Substitutions in an antibody Fv directed at ribosomal protein uS9

A loop glutamate, with acidic neighbours on one side and a helical leucine close by on the other, marks this site on the bacterial small ribosomal subunit protein uS9.

Target sequence: MKEVIDTVGRRKTSVARAFLTPGKGTVTVNKRPVEEYFKDEFKRQQALRPLTLCEKAEEFDVKINVQGGGLSGQSGAVSLAIARALTESDEALRAVLRTERLLTRDPRMVERKKFGRKKARKRFQFSKR

Starting Fv: VH: QVQLQESGPGLVKPSETLSLTCTVSGFSLLYYMLHWVRQAPGKGLEWLGVILGDGYANYNTPFTSRLTISVDTSKNQFSLKLSSVTAADTAVYYCARGPDNRFGHWGQGTLVTVSS VL: EIVLTQSPDFQSVTPKEKVTITCRASQSIDKLFHWYQQKPDQSPKLLIKHRTELLSGIPSRFSGSGSGTDFTLTINSLEAEDAATYYCQQRDGLLYTFGQGTKLEIK

Structure prediction before any mutation:
Amino acid sequence: MKEVIDTVGRRKTSVARAFLTPGKGTVTVNKRPVEEYFKDEFKRQQALRPLTLCEKAEEFDVKINVQGGGLSGQSGAVSLAIARALTESDEALRAVLRTERLLTRDPRMVERKKFGRKKARKRFQFSKR
Amino acid sequence: QVQLQESGPGLVKPSETLSLTCTVSGFSLLYYMLHWVRQAPGKGLEWLGVILGDGYANYNTPFTSRLTISVDTSKNQFSLKLSSVTAADTAVYYCARGPDNRFGHWGQGTLVTVSS
Amino acid sequence: EIVLTQSPDFQSVTPKEKVTITCRASQSIDKLFHWYQQKPDQSPKLLIKHRTELLSGIPSRFSGSGSGTDFTLTINSLEAEDAATYYCQQRDGLLYTFGQGTKLEIK
Repeated sequence: MKEVIDTVGRRKTSVARAFLTPGKGTVTVNKRPVEEYFKDEFKRQQALRPLTLCEKAEEFDVKINVQGGGLSGQSGAVSLAIARALTESDEALRAVLRTERLLTRDPRMVERKKFGRKKARKRFQFSKR
Repeated sequence: QVQLQESGPGLVKPSETLSLTCTVSGFSLLYYMLHWVRQAPGKGLEWLGVILGDGYANYNTPFTSRLTISVDTSKNQFSLKLSSVTAADTAVYYCARGPDNRFGHWGQGTLVTVSS
Repeated sequence: EIVLTQSPDFQSVTPKEKVTITCRASQSIDKLFHWYQQKPDQSPKLLIKHRTELLSGIPSRFSGSGSGTDFTLTINSLEAEDAATYYCQQRDGLLYTFGQGTKLEIK
């Protein structure tokens, strides 16, 4: 039985390494609770978004080592590391994560800059296309 | 003790906006996908849309022009607004939390009748 | 857009019999496919997730099978309490659809 999944994500100058083990949803960043490390609710949600989208908020314990850059870049690096780890845990999750662009280093920076958050009417399309 | 509870007016006039709120407790809505599903009397389940704690939402295709789902994390609430309603929008409306190993948490449902 | 079509729409059944409900998808589905039970005047209840995984507390007489476009819910020895409407449901990214439902009534 595989005990630990170990992946890396990078964003700008930030580098994150994620270690997933079966568990009950404990997330730590640099030995601190994720709520303590990413105090900004938006950055914390962004960092953990892969867990939310894959509905894995309570199935893994996640330990993250992150370095470099500011908290915004670190949040993106963490997100990518977790997304890659989830894909290794279950290949079926790749499609969901790819469609939401959580498996790429460089999300849509220009569009995000205009509003600072996603629109409520954004649609997801991938079947038949 | 995961709980979801729908609230809002039970009667809405045609052409107006149907507005509902789901209040949650026992979990952080920041980390789960949250859904609205409806069921017309005697009919099947119809998925309306989903929202994440950061406000990102996706809607069932027929509703994209009329439906808005929003979230207020400070109040532990997420909401639904459906504009330009007709009698076809009469239904029981459910809020629900998405599936995981503790899945199965639905609100009790609230009947909304569209009538003049 | 993936359409789920259930069969039959309605079935009158005798206790202790084996009951089979089918769900056909308009396109191939990975494993994000689920079955729900709804009893009269109640909220839906998740029975089976990911095609075959029975949720805790669901009787072992329920089972799910299938892949691709064809999925089956089986009740191996029907109990009176199983009279309900059953729905299949799939997830395709952030788009979700339900089948139209299959109502089981006891003879």

That glutamate is target Glu55. Binder residues are labelled heavy or light, and numbering is sequential along each chain. All structures and binding effects here are computed estimates that still require experimental confirmation. Each trial is compared with the baseline, the best design up to that point.

1. Light Leu94Glu replaces a CDR-L3 leucine that rests against target Leu53 and Glu100. With it applied, predicted binding is greatly reduced, and the baseline stands. The variant has no reliable bound structure. A likely cause is that the new carboxylate faces a nonpolar side chain and another acid.

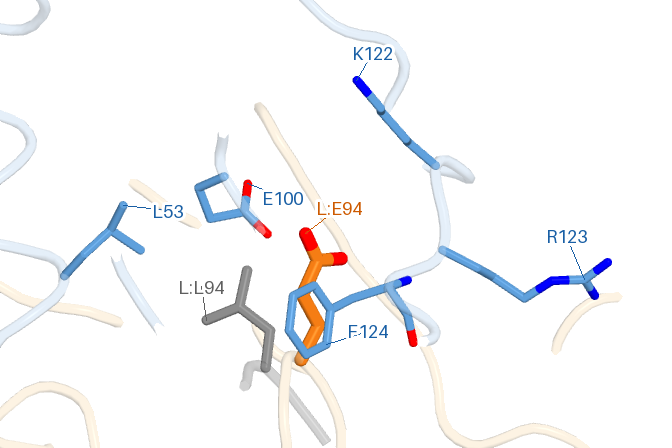
Light Leu94Glu laid onto the baseline pose, with the old side chain gray, the new one orange, and target residues, including Leu53 and Glu100, blue. Only one of the repeated predictions is pictured each time, with dashes for its possible hydrogen bonds; the discussion ignores those that don't recur across predictions.

2. Heavy Pro99Leu changes a CDR-H3 proline that only grazes target Glu55. The variant's modelled grip is tighter than before, and it becomes the baseline. Heavy Leu99 lies against target Glu58. Heavy Asp100 gains a backbone-to-backbone hydrogen bond with target Glu55 and a salt bridge with target Lys56, and light Tyr96 also hydrogen-bonds to that Glu55. Some heavy-chain contacts with target Glu41, Gln45 and Arg49 disappear. Removing proline's backbone constraint may let CDR-H3 settle against the target loop.

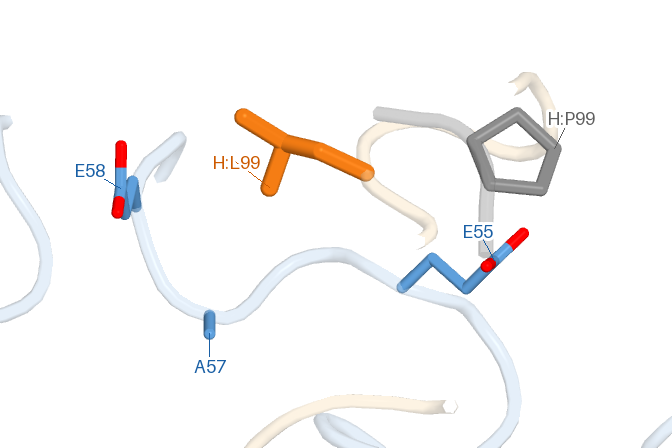
Heavy Pro99Leu with target Glu55, Ala57 and Glu58.

3. Light Lys31Ala removes a CDR-L1 lysine that forms a salt bridge with target Asp90. The variant roughly keeps its predicted affinity and is not carried forward. The alanine only brushes target Ala92. The bridge apparently contributes little, as is common when water competes for both charges.

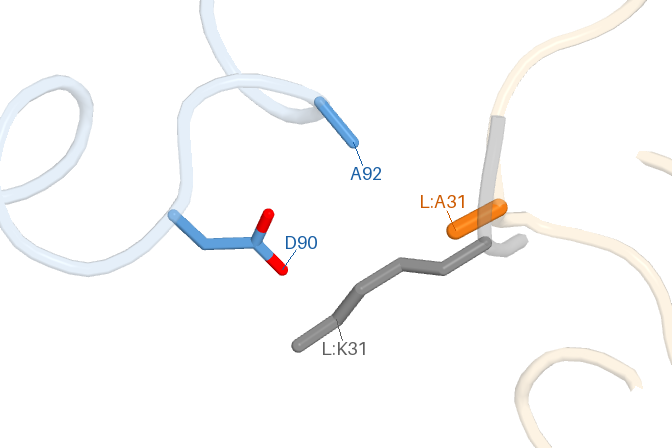
Light Lys31Ala with target Asp90 and Ala92.

4. Light Arg91Met replaces a CDR-L3 arginine that hydrogen-bonds to the target Leu53 backbone, pairs with target Glu55 and touches target Val96. With it applied, binding is expected to fall sharply, so the arginine stays. No dependable pose emerges. Methionine retains much of the length but supplies neither charge nor a side-chain hydrogen-bond donor, which probably explains the loss.

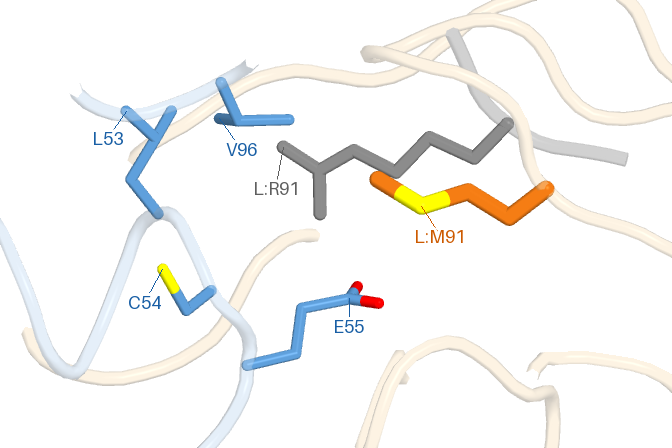
Light Arg91Met with target Leu53, Cys54, Glu55 and Val96.

5. Heavy Leu52Trp enlarges a CDR-H2 residue seated on target Thr52 and Leu53. The variant's computed grip is looser than before, and the baseline is unchanged. Tryptophan keeps both contacts and reaches target Arg49, while light Leu94 picks up target Thr99. These added contacts do not explain the decline, though the rigid ring may fit less comfortably than leucine.

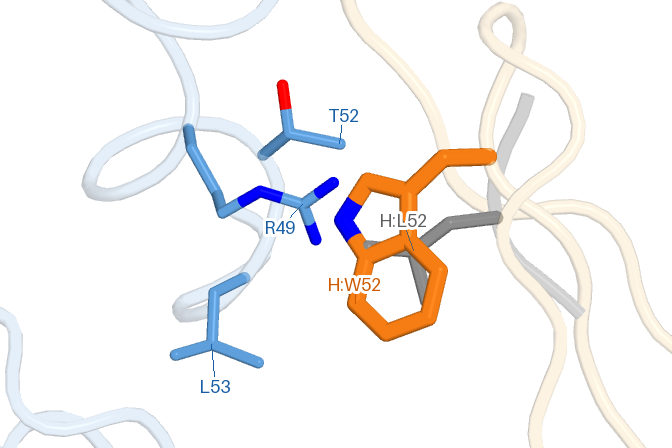
Heavy Leu52Trp with target Arg49, Thr52 and Leu53.

6. Heavy Gly98Glu adds a side chain to a CDR-H3 position in marginal contact with target Glu55. The variant loses much of its predicted affinity and is set aside. Its placement on the target is uncertain. Charge repulsion, crowding and the loss of glycine's flexibility are all plausible causes.

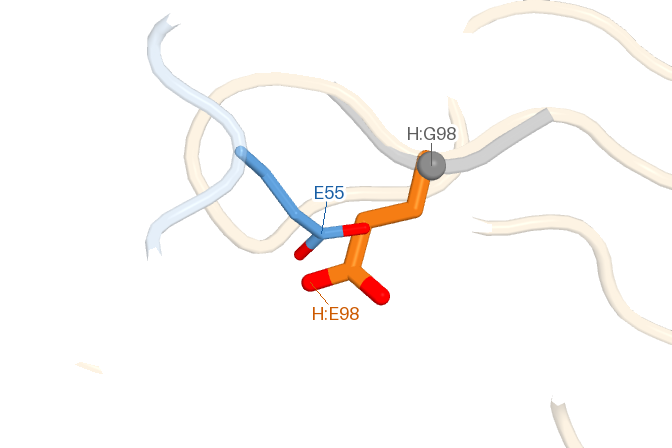
Heavy Gly98Glu laid onto the baseline pose, with target Glu55.

7. Heavy Asn101His alters a CDR-H3 asparagine that hydrogen-bonds to the target Cys54 backbone and, through its own backbone, to target Glu55. With it applied, modelled binding is greatly reduced, and the baseline stands. The histidine makes no lasting target contact. Light Arg91 leaves target Val96 and light Tyr96 loses its bond to target Glu55, although contacts form elsewhere with target Glu41 and Leu53. The ring may disturb the seating of CDR-H3.

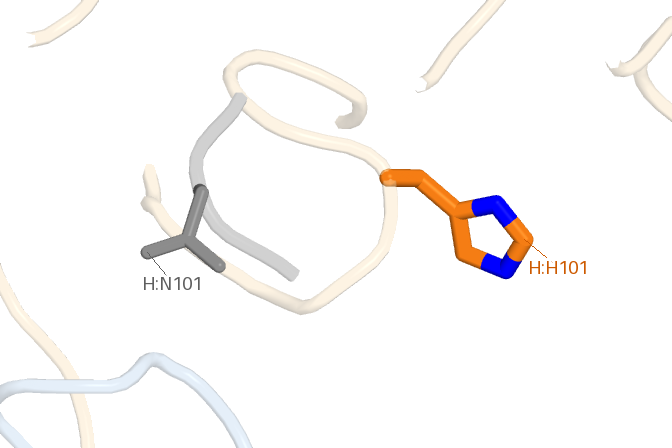
Heavy Asn101His, with the old binder laid onto the new pose and no target residue near enough to draw.

8. Heavy Tyr32Phe and light Asp30Ser come together. The CDR-H1 tyrosine lies on target Ala57 and Glu58 and hydrogen-bonds to the latter, while the CDR-L1 aspartate touches target Ala92. The variant's predicted grip is tighter than before, and both substitutions enter the baseline. Phenylalanine keeps the packing without the hydrogen bond, and serine scarcely reaches target Ala92. Removing an acid near target Asp90 may help, but this trial alone cannot divide the credit.

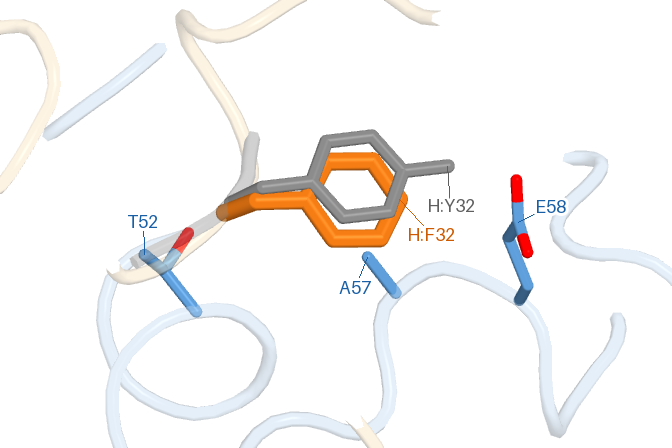
Heavy Tyr32Phe with target Thr52, Ala57 and Glu58.

9. Heavy Asn58Ala and heavy Asn101Met replace, respectively, a CDR-H2 residue without stable target contact and the asparagine bonded to target Cys54 and Glu55. The variant roughly keeps its computed affinity, and neither substitution is retained. In a shifted pose, methionine preserves the backbone bond to target Glu55 and nestles against target Cys54, Leu93 and Val96. Nonpolar packing by a flexible side chain may offset the lost hydrogen bond.

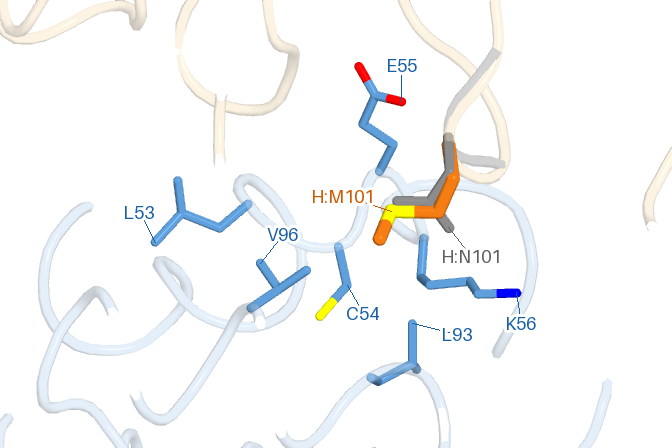
Heavy Asn101Met with target residues including Cys54, Glu55, Leu93 and Val96.

10. Heavy Phe32Tyr restores the hydroxyl to the ring lying on target Ala57 and Glu58. With it applied, predicted binding is about maintained, and phenylalanine stays in the baseline. The hydrogen bond to target Glu58 returns, while heavy Arg102 loses a backbone bond to target Glu55 and light Lys31 no longer rests on target Asp90. Either ring seems to serve, which points to light Asp30Ser as the likelier source of the gain in trial 8.

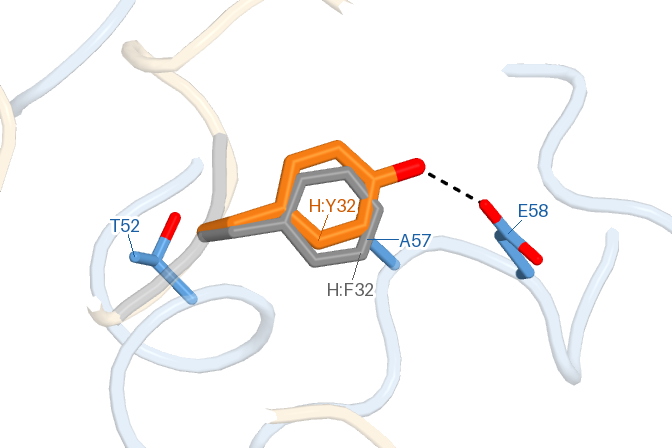
Heavy Phe32Tyr with target Thr52, Ala57 and Glu58.

11. Heavy Ala57Leu enlarges a CDR-H2 residue with no persistent target contact. The variant's modelled grip is much tighter than before, and it becomes the baseline. The leucine makes no persistent contact either, but the pose shifts. Heavy Tyr56 now meets target Leu53 and Val96, and heavy Tyr31 meets target Gln45 while giving up hydrogen bonds to target Glu35 and Arg44. Heavy Leu30 leaves target Glu41. The benefit appears indirect, perhaps from better seating of heavy Tyr56 on nonpolar surface.

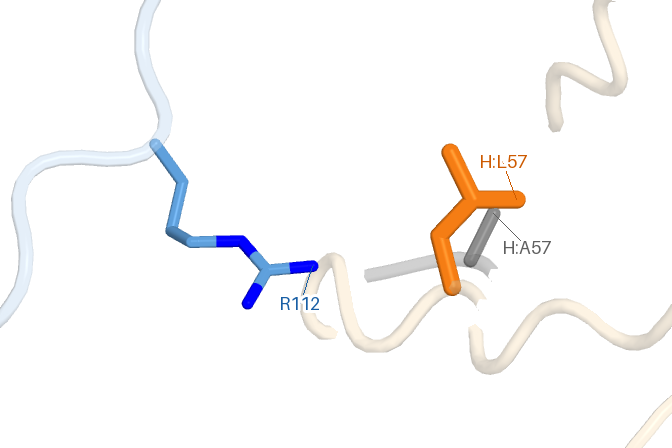
Heavy Ala57Leu with target Arg112, the old binder laid onto the new pose.

12. Heavy Leu30Asn puts an amide at a CDR-H1 position resting on target Gln45. The variant roughly keeps its predicted affinity, and the baseline is unchanged. Asparagine makes the same contact, suggesting that this position does not require a hydrophobic side chain.

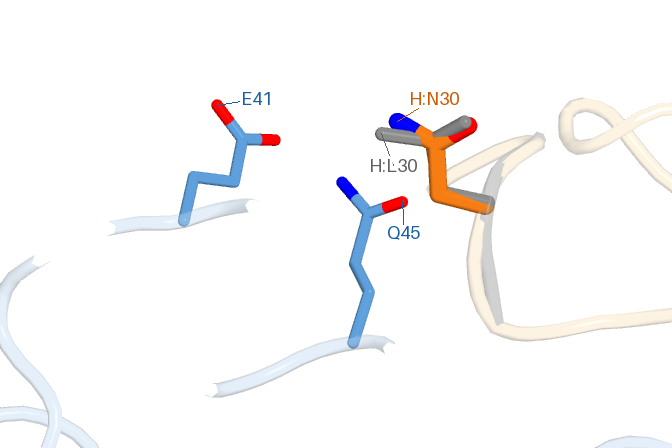
Heavy Leu30Asn with target Glu41 and Gln45.

13. Light Leu32Val and light Gly93Lys change a CDR-L1 leucine lying against target Asp90 and Leu93 and a CDR-L3 glycine that skims target Ala92, Ala95 and Val96. With both applied, computed binding is greatly reduced, and neither is kept. Valine has no stable hold on the target, while lysine touches target Ala95. The pose shifts, adding heavy-chain contacts with target Glu41 and Gln45 but parting heavy Tyr56 from target Val96 and light Leu94 from target Ala95. Either the shorter valine or the bulkier lysine could upset packing along this helix.

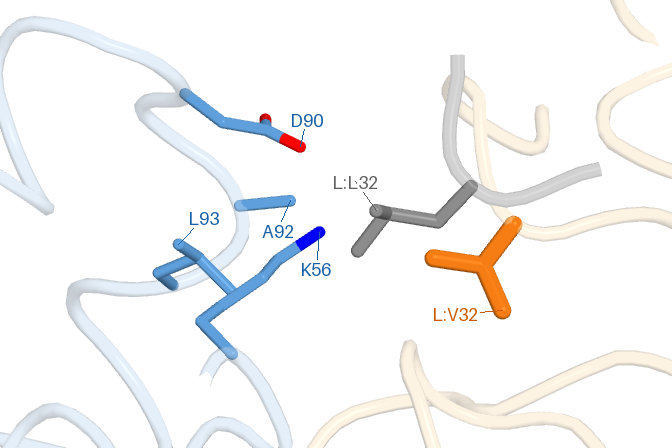
Light Leu32Val with target Lys56, Asp90, Ala92 and Leu93.

14. Heavy Tyr56Asn and light Leu32Trp replace the CDR-H2 tyrosine covering target Leu53, Val96 and Glu100 and the leucine against target Asp90 and Leu93. The variant's predicted grip is much looser than before, and the baseline stands. Asparagine only grazes target Arg49, while tryptophan contacts target Leu93 and Val96. The shifted pose gains contacts around target Glu41 but loses others, including heavy His35 with target Glu55 and heavy Leu99 with target Glu58. Lost aromatic packing, added light-chain bulk or both may be responsible.

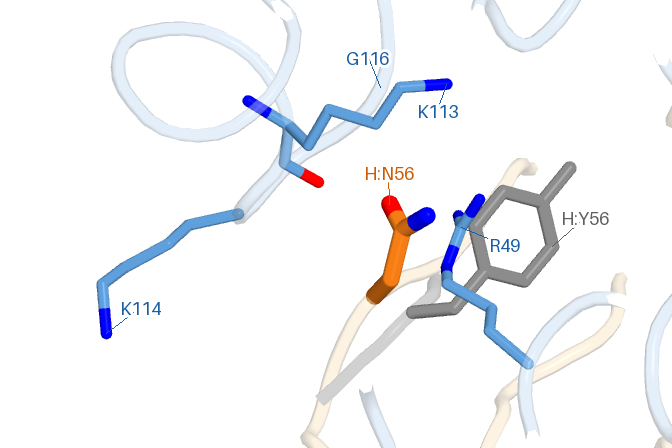
Heavy Tyr56Asn with target Arg49, Lys113, Lys114 and Gly116, the old binder laid onto the new pose.

15. Heavy Asn101His is tested on the current baseline, where the asparagine hydrogen-bonds to the target Cys54 backbone. The variant loses much of its modelled affinity and is set aside. In a shifted pose, histidine keeps that bond, touches target Cys54 and Leu93, and hydrogen-bonds to target Glu55. Heavy Arg102 gains a salt bridge with target Glu59, while light Tyr96 stops packing against target Glu55. The contacts do not account for so large a loss, but the outcome agrees with trial 7.

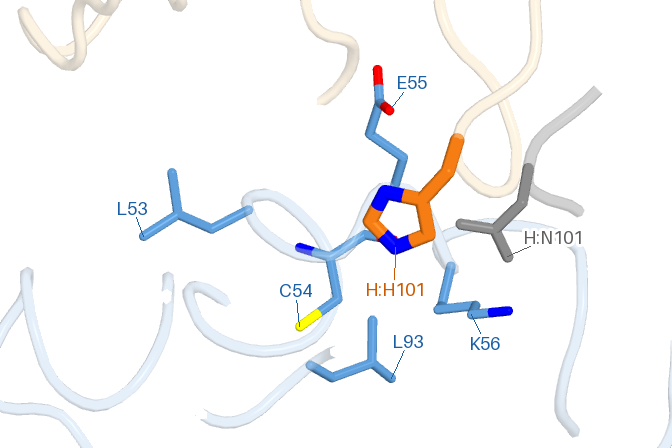
Heavy Asn101His with target Leu53, Cys54, Glu55, Lys56 and Leu93.

16. Heavy Asp54Met and heavy Leu99Asn replace a CDR-H2 aspartate salt-bridged to target Arg49 and the leucine on target Glu58. With both applied, predicted binding is reduced, and neither is kept. Methionine lies against target Phe42 and Gln45, and its backbone bonds to target Arg49. Asparagine hydrogen-bonds to target Glu58 and, through its backbone, to target Glu55. These contacts may not repay the lost salt bridge and leucine packing, but the two effects cannot be separated.

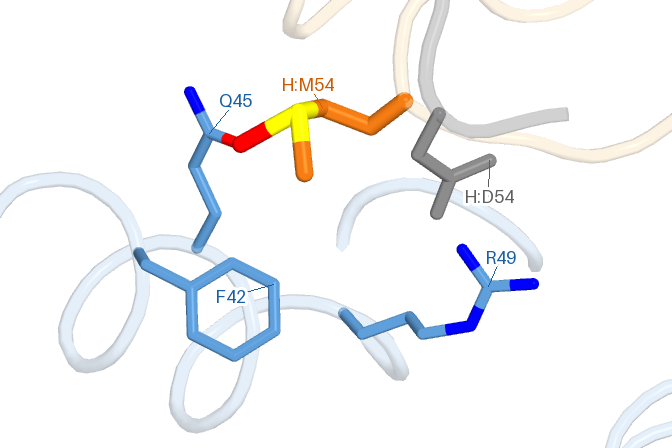
Heavy Asp54Met with target Phe42, Gln45 and Arg49.

The best design overall comes from trial 11 and carries heavy Tyr32Phe, Ala57Leu and Pro99Leu with light Asp30Ser. Its predicted binding is far better than that of the starting Fv, and its interface is modelled with confidence.

Final Fv: VH: QVQLQESGPGLVKPSETLSLTCTVSGFSLLYFMLHWVRQAPGKGLEWLGVILGDGYLNYNTPFTSRLTISVDTSKNQFSLKLSSVTAADTAVYYCARGLDNRFGHWGQGTLVTVSS VL: EIVLTQSPDFQSVTPKEKVTITCRASQSISKLFHWYQQKPDQSPKLLIKHRTELLSGIPSRFSGSGSGTDFTLTINSLEAEDAATYYCQQRDGLLYTFGQGTKLEIK

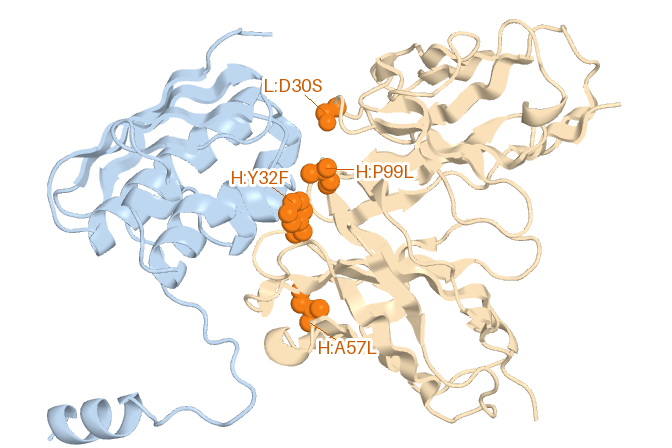
The final complex, with the target pale blue, the binder pale orange and side chains that differ from the start as orange spheres.

The predictions favor a binder that offers hydrogen bonds to target Glu55 and the backbone just before it, through light Arg91 and Tyr96 and heavy His35, Asp100 and Asn101. Around this polar centre, they favor nonpolar and aromatic cover for target Leu53, Leu93 and Val96, supplied by heavy Met33 and Tyr56 and light Leu32 and Leu94. Heavy Asp54 and Asp100 pair with target Arg49 and Lys56. Support for heavy Asp54, heavy Tyr56 and light Leu32 comes only from paired substitutions.

Leucine is preferred among the residues tried at heavy 52, 57 and 99, even though heavy 57 makes no stable target contact. Serine is probably preferable to aspartate at light 30, where it hydrogen-bonds to target Asp90 in the final model. Heavy 32 accepts phenylalanine or tyrosine, heavy 30 tolerates asparagine, light 31 tolerates alanine, and heavy 101 appears to accept methionine. The predictions disfavor glutamate at light 94 or heavy 98, methionine at light 91, tryptophan at heavy 52 and histidine at heavy 101.